Interviewer: The target is quinol monooxygenase YgiN from Microbacterium: MIRTILTFDVPLDRIDSILDAYEREDILQRSMDEAGGVAADISVATDGSGRVLVTALWPDEAAYQRWVDNPFRAESNGRLGELMNGVVGVGQTFRVMSGAEG

The starting antibody Fv, numbered sequentially along each chain, is: VH: QVQLVQSGAEVKKPGASVKVSCKASGYTFTNQWMNWVRQATGQGLEWMGGMWVGTGETGYAQKFQGRVTMTTNTAISTAYMELSSLRSEDTAVYYCVRVDFDFGPDPDLQIKGPWGQGTLVTVSS VL: QSVLTQPPSASGTPGQRVTISCSGSSSNIGLFDVSWYQQLPGTAPKLLIYSNNRRPSGVPDRFSGSKSGTSASLAIGGLQSEDEADYYCAALDLSGTLSLVFGGGTRLTVL

In silico complex, binder last:
Amino acid sequence: MIRTILTFDVPLDRIDSILDAYEREDILQRSMDEAGGVAADISVATDGSGRVLVTALWPDEAAYQRWVDNPFRAESNGRLGELMNGVVGVGQTFRVMSGAEG
Amino acid sequence: QVQLVQSGAEVKKPGASVKVSCKASGYTFTNQWMNWVRQATGQGLEWMGGMWVGTGETGYAQKFQGRVTMTTNTAISTAYMELSSLRSEDTAVYYCVRVDFDFGPDPDLQIKGPWGQGTLVTVSS
Amino acid sequence: QSVLTQPPSASGTPGQRVTISCSGSSSNIGLFDVSWYQQLPGTAPKLLIYSNNRRPSGVPDRFSGSKSGTSASLAIGGLQSEDEADYYCAALDLSGTLSLVFGGGTRLTVL
Repeated sequence: MIRTILTFDVPLDRIDSILDAYEREDILQRSMDEAGGVAADISVATDGSGRVLVTALWPDEAAYQRWVDNPFRAESNGRLGELMNGVVGVGQTFRVMSGAEG
Repeated sequence: QVQLVQSGAEVKKPGASVKVSCKASGYTFTNQWMNWVRQATGQGLEWMGGMWVGTGETGYAQKFQGRVTMTTNTAISTAYMELSSLRSEDTAVYYCVRVDFDFGPDPDLQIKGPWGQGTLVTVSS
Repeated sequence: QSVLTQPPSASGTPGQRVTISCSGSSSNIGLFDVSWYQQLPGTAPKLLIYSNNRRPSGVPDRFSGSKSGTSASLAIGGLQSEDEADYYCAALDLSGTLSLVFGGGTRLTVL
């Protein structure tokens, strides 16, 4: 399994608009459906910093590659794109070695 | 199809200013970080600055601070770079460069956008 | 001076594999993905690799990229005479305000 993470810092007054745009554009669910991903979520840091974390879990590198090559990923979203002007994200990719489920 | 088309070559005298244009087509202009990079003959690539088109926020390389101004006209999807107090060492090809910022479950902050074709600016007496 | 460090030249014979290194720092390659550009004489740079190891449509699979820590590498397998060009690595940098940083370029000669 492959895990991807994306962190970015946004002004506190834009957080709700950015979260709403992710939901309204169905960005997370669409990516899972299009590429056969396992799960994704978007979270906000509890310390009031304005840090946002987006994570996704992919069954293998081929599934993640299908998302990377997907036209929807490359599609510009005018509303979300405008909200994210000046916002810089930092990302990482991990290979999952072990896990547990409830 | 996504394109960046720049204005034509210019010849300037020392002390003058030059304004290079970069017209974007085939995508939403306001969602981008538009950048300017130059290359003197036989030299490497040098970042001059960038502009978040949606907010108008700019950041300039320290070397050009005070001499460079980046602006846009969103009605015609065009970015501009103006360099003042030209010197002979400013002779270079100037490129506009789009940096794509896509948002999703994974990072996509990439220098994968198109480059303009380049604009030669020659500064000579 | 370039922020990213590349060897100024590299060479190989047809059919060989050549690698070009790119060394950066925690504020650029350590945080952001690396792109590679090919520049033929008299032309604009052409995107060769993005996202560390991905090829745009139309770029042959003999070009490959990798990243480890604060360094990156471009590999060219099955070297061909048309590969003779200048190669630049590029990344975002956050040591100050957001910027683009480039390597100094590597002149590849096919012998």

Designer: All structures and binding outcomes here are computer predictions, not measurements.

Interviewer: The first step changes the heavy chain (H:) in CDR-H3: D to P at position H:102, P to Y at H:105 and D to E at H:108. H:D102 grazes the target, whose residues carry no prefix. H:P105 sits against S31, A56, W58 and W67, and H:D108 pairs with R73. Help, hindrance or neither?

Designer: A predicted hindrance, with no reliable pose. Tyrosine may be too bulky there, but the three effects can't be separated. The start remains the working design.

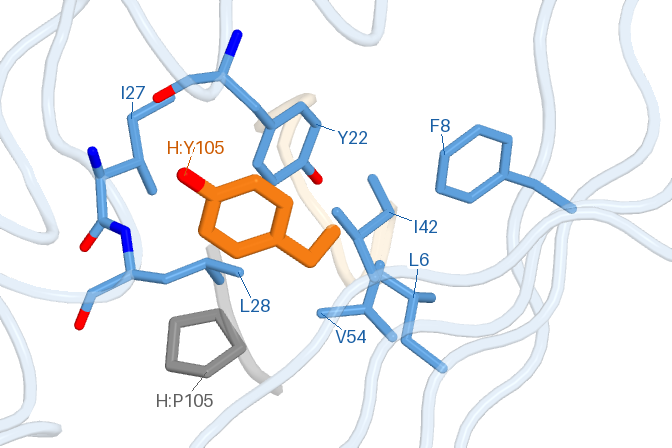
P to Y at H:105, overlaid on the earlier pose near Y22, I27 and V54, with the old side chain gray, the new orange and target residues blue. These views use one predicted model apiece and draw its polar contacts as dashes; the description keeps to bonds found in a majority of the models.

Interviewer: Next come F to Y at H:103, G to N at H:104 and P to L at H:105. H:F103 touches L80 and M84, and H:G104's backbone hydrogen-bonds to Y22. How would you classify the effect?

Designer: Enhancing, as modelled, so all three carry forward. H:Y103 adds a hydrogen bond to V87's backbone, H:N104 bonds to W67, R73 and S76, and H:L105 nestles among I27, L28, V54 and W67. Together they probably fill the site better.

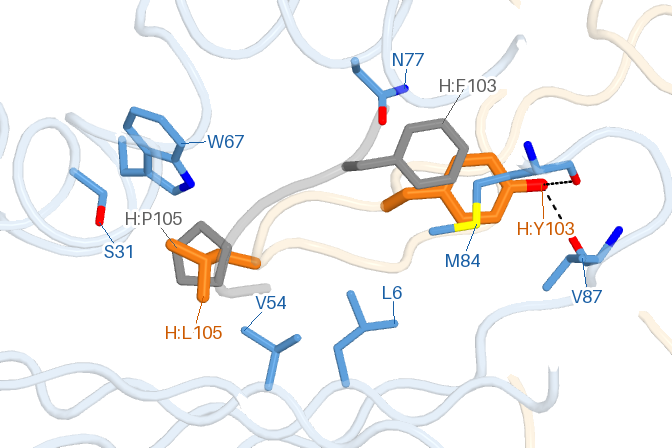
P to L at H:105 and F to Y at H:103, with V54, W67, M84 and V87.

Interviewer: What's the verdict on D to Y at position H:108, which now lacks a steady contact?

Designer: Neutral: predicted binding barely moves. The ring reaches Y64, apparently to little benefit, and the aspartate stays.

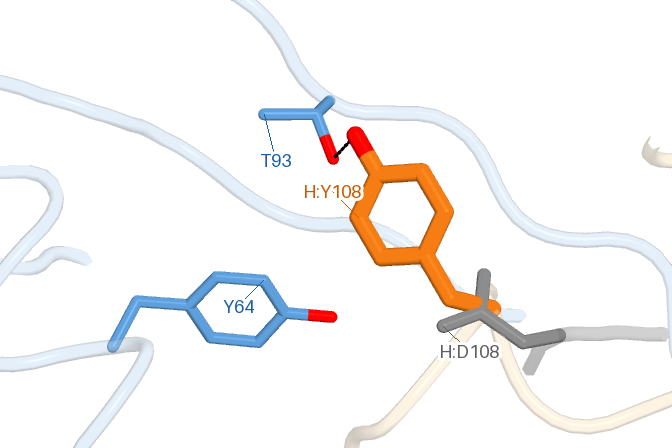
D to Y at H:108, with Y64 and T93.

Interviewer: Take T to S at H:30, L to P at H:105 and, in the light chain (L:), L to I at L:94. H:T30's backbone bonds to N85, H:L105 occupies its hydrophobic pocket, and L:L94 brushes V88. Which ranks higher, variant or working design?

Designer: The working design is predicted to bind more strongly. H:S30 keeps the bond, L:I94 has no steady partner, and H:P105 rests on just S31 and W67. An underfilled pocket is plausible, though not isolated.

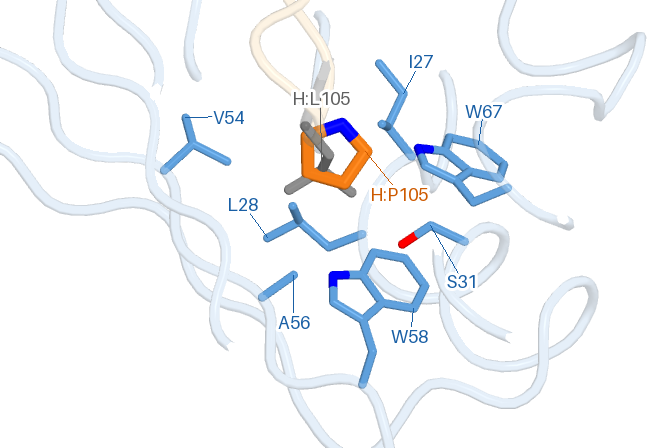
L to P at H:105, with I27, L28, S31, V54 and W67.

Interviewer: Now T to V at H:30, T to I at H:55 and N to I at H:104. Both threonines contact N85, and H:N104's side chain bonds to R73 and S76. Does this variant retain less affinity?

Designer: No, about the same is predicted, and it isn't adopted. The N85 contacts survive. H:I104 trades side-chain hydrogen bonds for broader packing, including Y22 and W67, which may compensate.

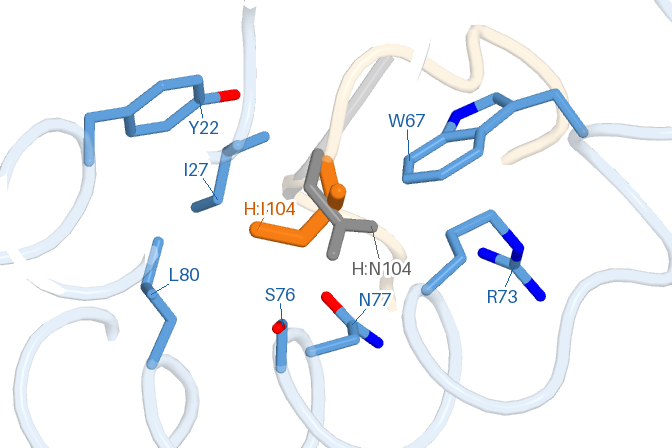
N to I at H:104, with Y22, W67, R73 and S76.

Interviewer: Is F to L at position L:32, where the CDR-L1 ring lies against V88 and V90, expected to enhance or reduce affinity?

Designer: Expected to do neither. Leucine only skims G89, so the ring's packing seems dispensable, though we keep it.

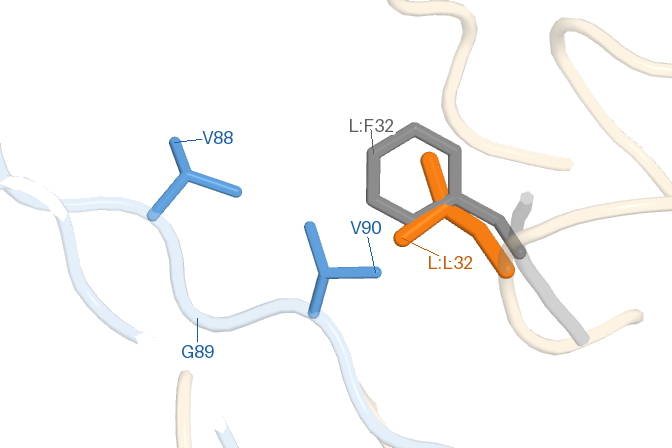
F to L at L:32, with V88, G89 and V90.

Interviewer: H:D106 hydrogen-bonds to Y64. Does D to G at that position help or hinder?

Designer: Neither, really, in the prediction. Glycine's backbone bonds to R73, perhaps offsetting the loss. The working design stands.

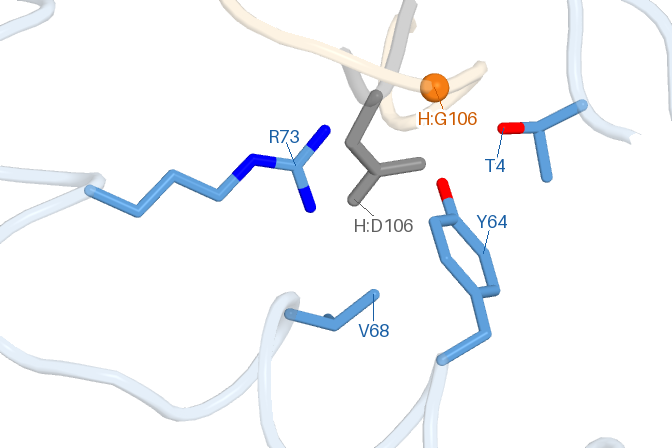
D to G at H:106, with Y64 and R73.

Interviewer: And how would you classify D to P at that same position facing Y64?

Designer: Detrimental to computed binding, so it's dropped. Proline makes only glancing contacts, and neighbouring H:N104 loses its hold on W67 and L80. Since glycine is tolerated, proline's constrained backbone is the likelier problem.

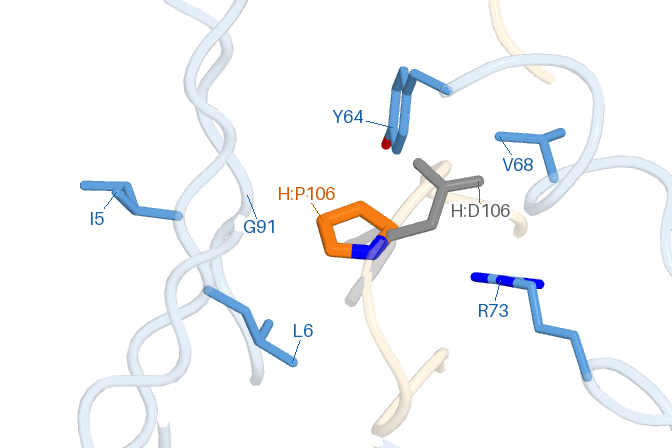
D to P at H:106, with Y64, V68 and R73.

Interviewer: H:Y103 lies along L80, G81, M84 and V87, and bonds to V87's backbone. Your verdict on Y to F there?

Designer: Unfavourable, with weaker predicted binding. Phenylalanine keeps much of the packing but loses the V87 bond, suggesting the hydroxyl earns its place. Tyrosine stays.

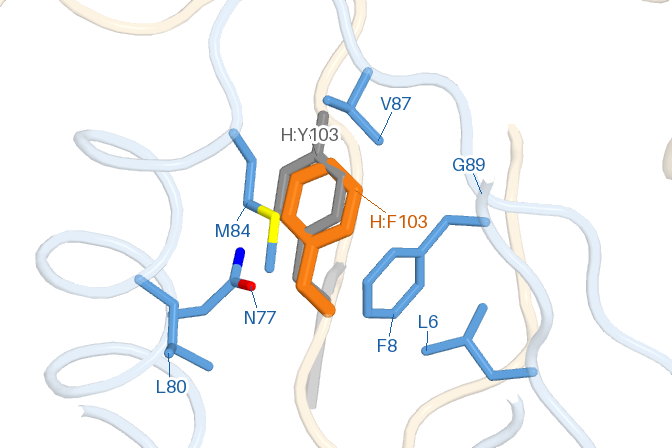
Y to F at H:103, with L80, M84 and V87.

Interviewer: Rank Y to I at H:103, in the same pocket, against the working design.

Designer: The working design is predicted to be far stronger. No dependable pose emerges for isoleucine, which presumably lacks both the ring's reach and the hydroxyl.

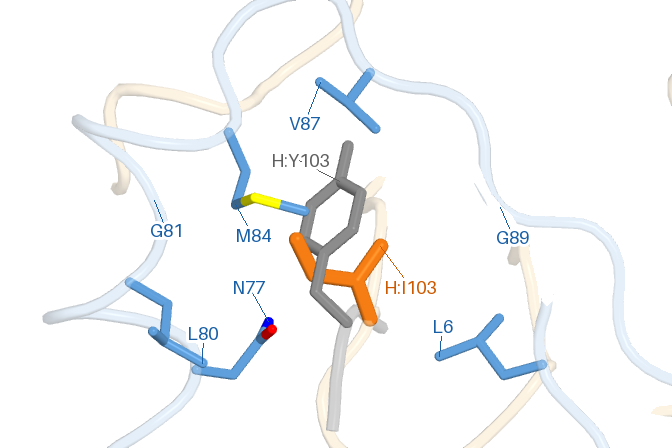
Y to I at H:103, with L80, G81, M84 and V87.

Interviewer: H:D102 currently forms a salt bridge with R73 and touches N77. Does D to N at that position leave less affinity?

Designer: No, it's predicted to hold far more, and becomes the working design. Asparagine itself makes only faint contacts, while H:L105 gains A56 and W58, and H:D106 bonds to W67. Removing the charge may let the loop settle better, but the contacts don't fully explain so large a gain.

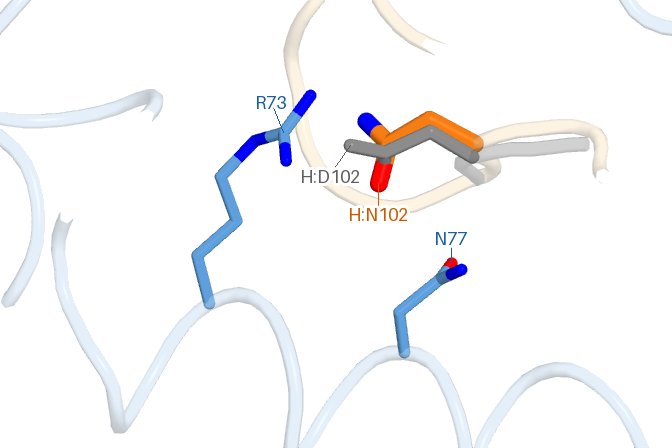
D to N at H:102, with R73 and N77.

Interviewer: Consider L to R at H:105, L to P at H:109 and L to Y at L:31. H:L105 lies against V54, A56, W58 and W67, H:L109 has no steady partner, and L:L31 touches V90. Enhancing or reducing?

Designer: Expected to be strongly reducing, with no trustworthy pose, so none is kept. Burying arginine's charge in a hydrophobic pocket is a likely cause, though the other mutations may contribute.

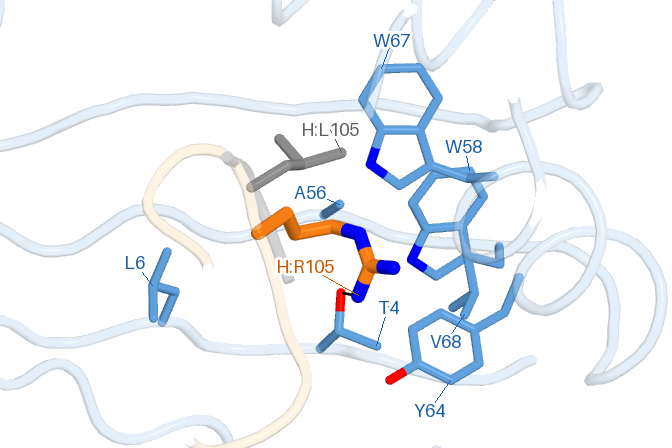
L to R at H:105, with A56, W58 and W67.

Interviewer: Then W to S at H:52, N to L at H:104 and P to R at H:107. H:W52 rests on G86, H:N104 bonds to R73 and S76, and H:P107 touches T4 and G91. Help or hindrance?

Designer: A large predicted hindrance, and we discard it. H:S52 hardly reaches G86, H:L104 packs much as isoleucine did, and H:R107 bonds to Y64 and T93. Meanwhile H:L105 loses A56 and W58. Replacing proline may shift the loop, but no single mutation can be blamed.

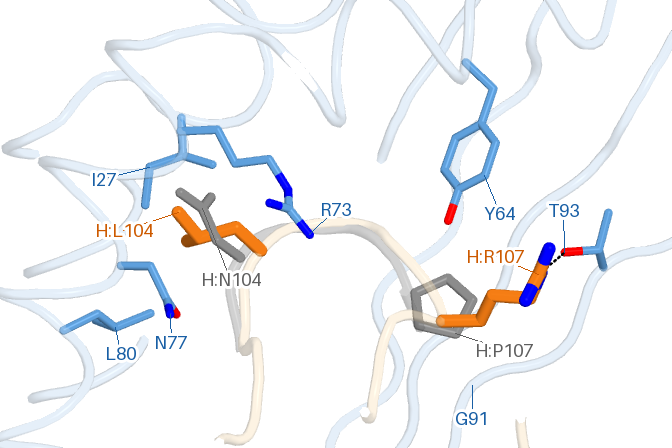
N to L at H:104 and P to R at H:107, with Y64, R73, L80 and T93.

Interviewer: How would you classify F to E at position L:32, the ring on V88 and V90?

Designer: Detrimental, by prediction, so phenylalanine remains. Glutamate scarcely contacts the target, and H:D106 loses W67. Leucine was tolerated earlier, so a charge beside these valines is probably the trouble.

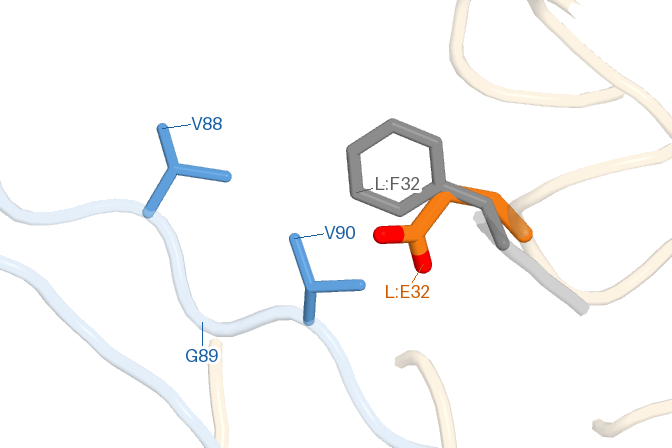
F to E at L:32, with V88, G89 and V90.

Interviewer: What's the verdict on L to Q at position H:109, which has no steady contact?

Designer: Favourable: predicted binding improves, and we keep it. Glutamine settles against G89, while H:T30 and H:N31 in CDR-H1 gain contacts with E82. Some CDR-H3 contacts are lost, so the benefit may come from a small overall repositioning.

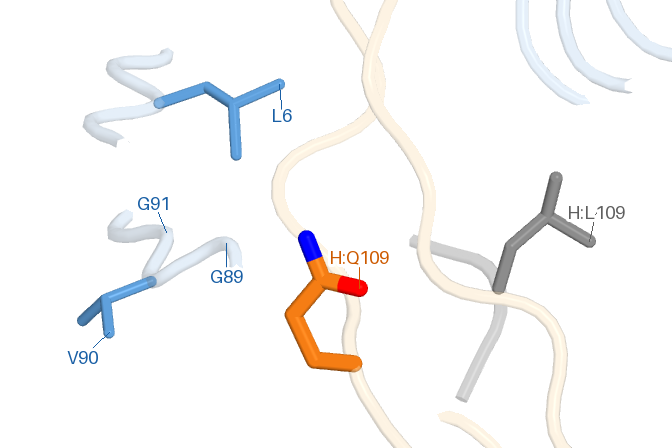
L to Q at H:109, with the old binder overlaid on the new pose near G89, V90 and G91.

Interviewer: Which design is best overall?

Designer: That one, carrying H:N102, H:Y103, H:N104, H:L105 and H:Q109. It has a confidently modelled interface and far better predicted binding than the start. Its sequence is: VH: QVQLVQSGAEVKKPGASVKVSCKASGYTFTNQWMNWVRQATGQGLEWMGGMWVGTGETGYAQKFQGRVTMTTNTAISTAYMELSSLRSEDTAVYYCVRVDFNYNLDPDQQIKGPWGQGTLVTVSS VL: QSVLTQPPSASGTPGQRVTISCSGSSSNIGLFDVSWYQQLPGTAPKLLIYSNNRRPSGVPDRFSGSKSGTSASLAIGGLQSEDEADYYCAALDLSGTLSLVFGGGTRLTVL

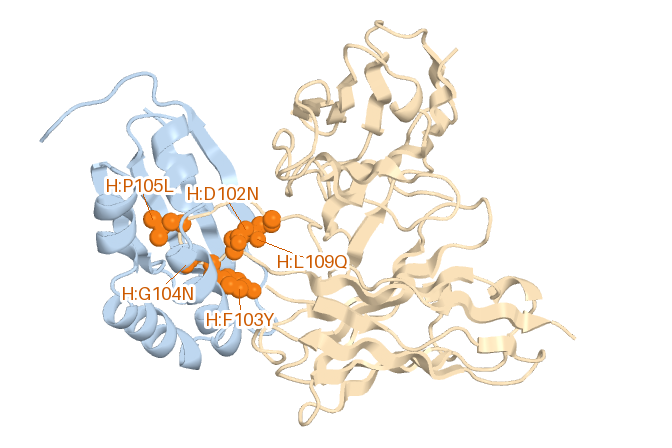
The final complex, with the target pale blue, the binder pale orange and side chains that differ from the start as orange spheres.

Interviewer: So what does this target want from a binder?

Designer: The predictions favour an interface carried by CDR-H3. H:103 wants tyrosine, with its ring against L80 and M84 and its hydroxyl reaching the backbone near V87. H:105 appears to suit a medium-sized hydrophobic residue among V54, W58 and W67. Asparagine does better than aspartate at H:102, despite nearby R73, and glutamine better than leucine at H:109. H:104 seems to accept asparagine or isoleucine. Around that core, CDR-H1 and CDR-H2 meet E82, N85 and G86, while the light chain touches Q65, V88 and V90.

They argue against losing the ring at H:103, proline at H:106 and glutamate at L:32. Tyrosine, arginine and proline at H:105 also look risky, though each appears only alongside other mutations.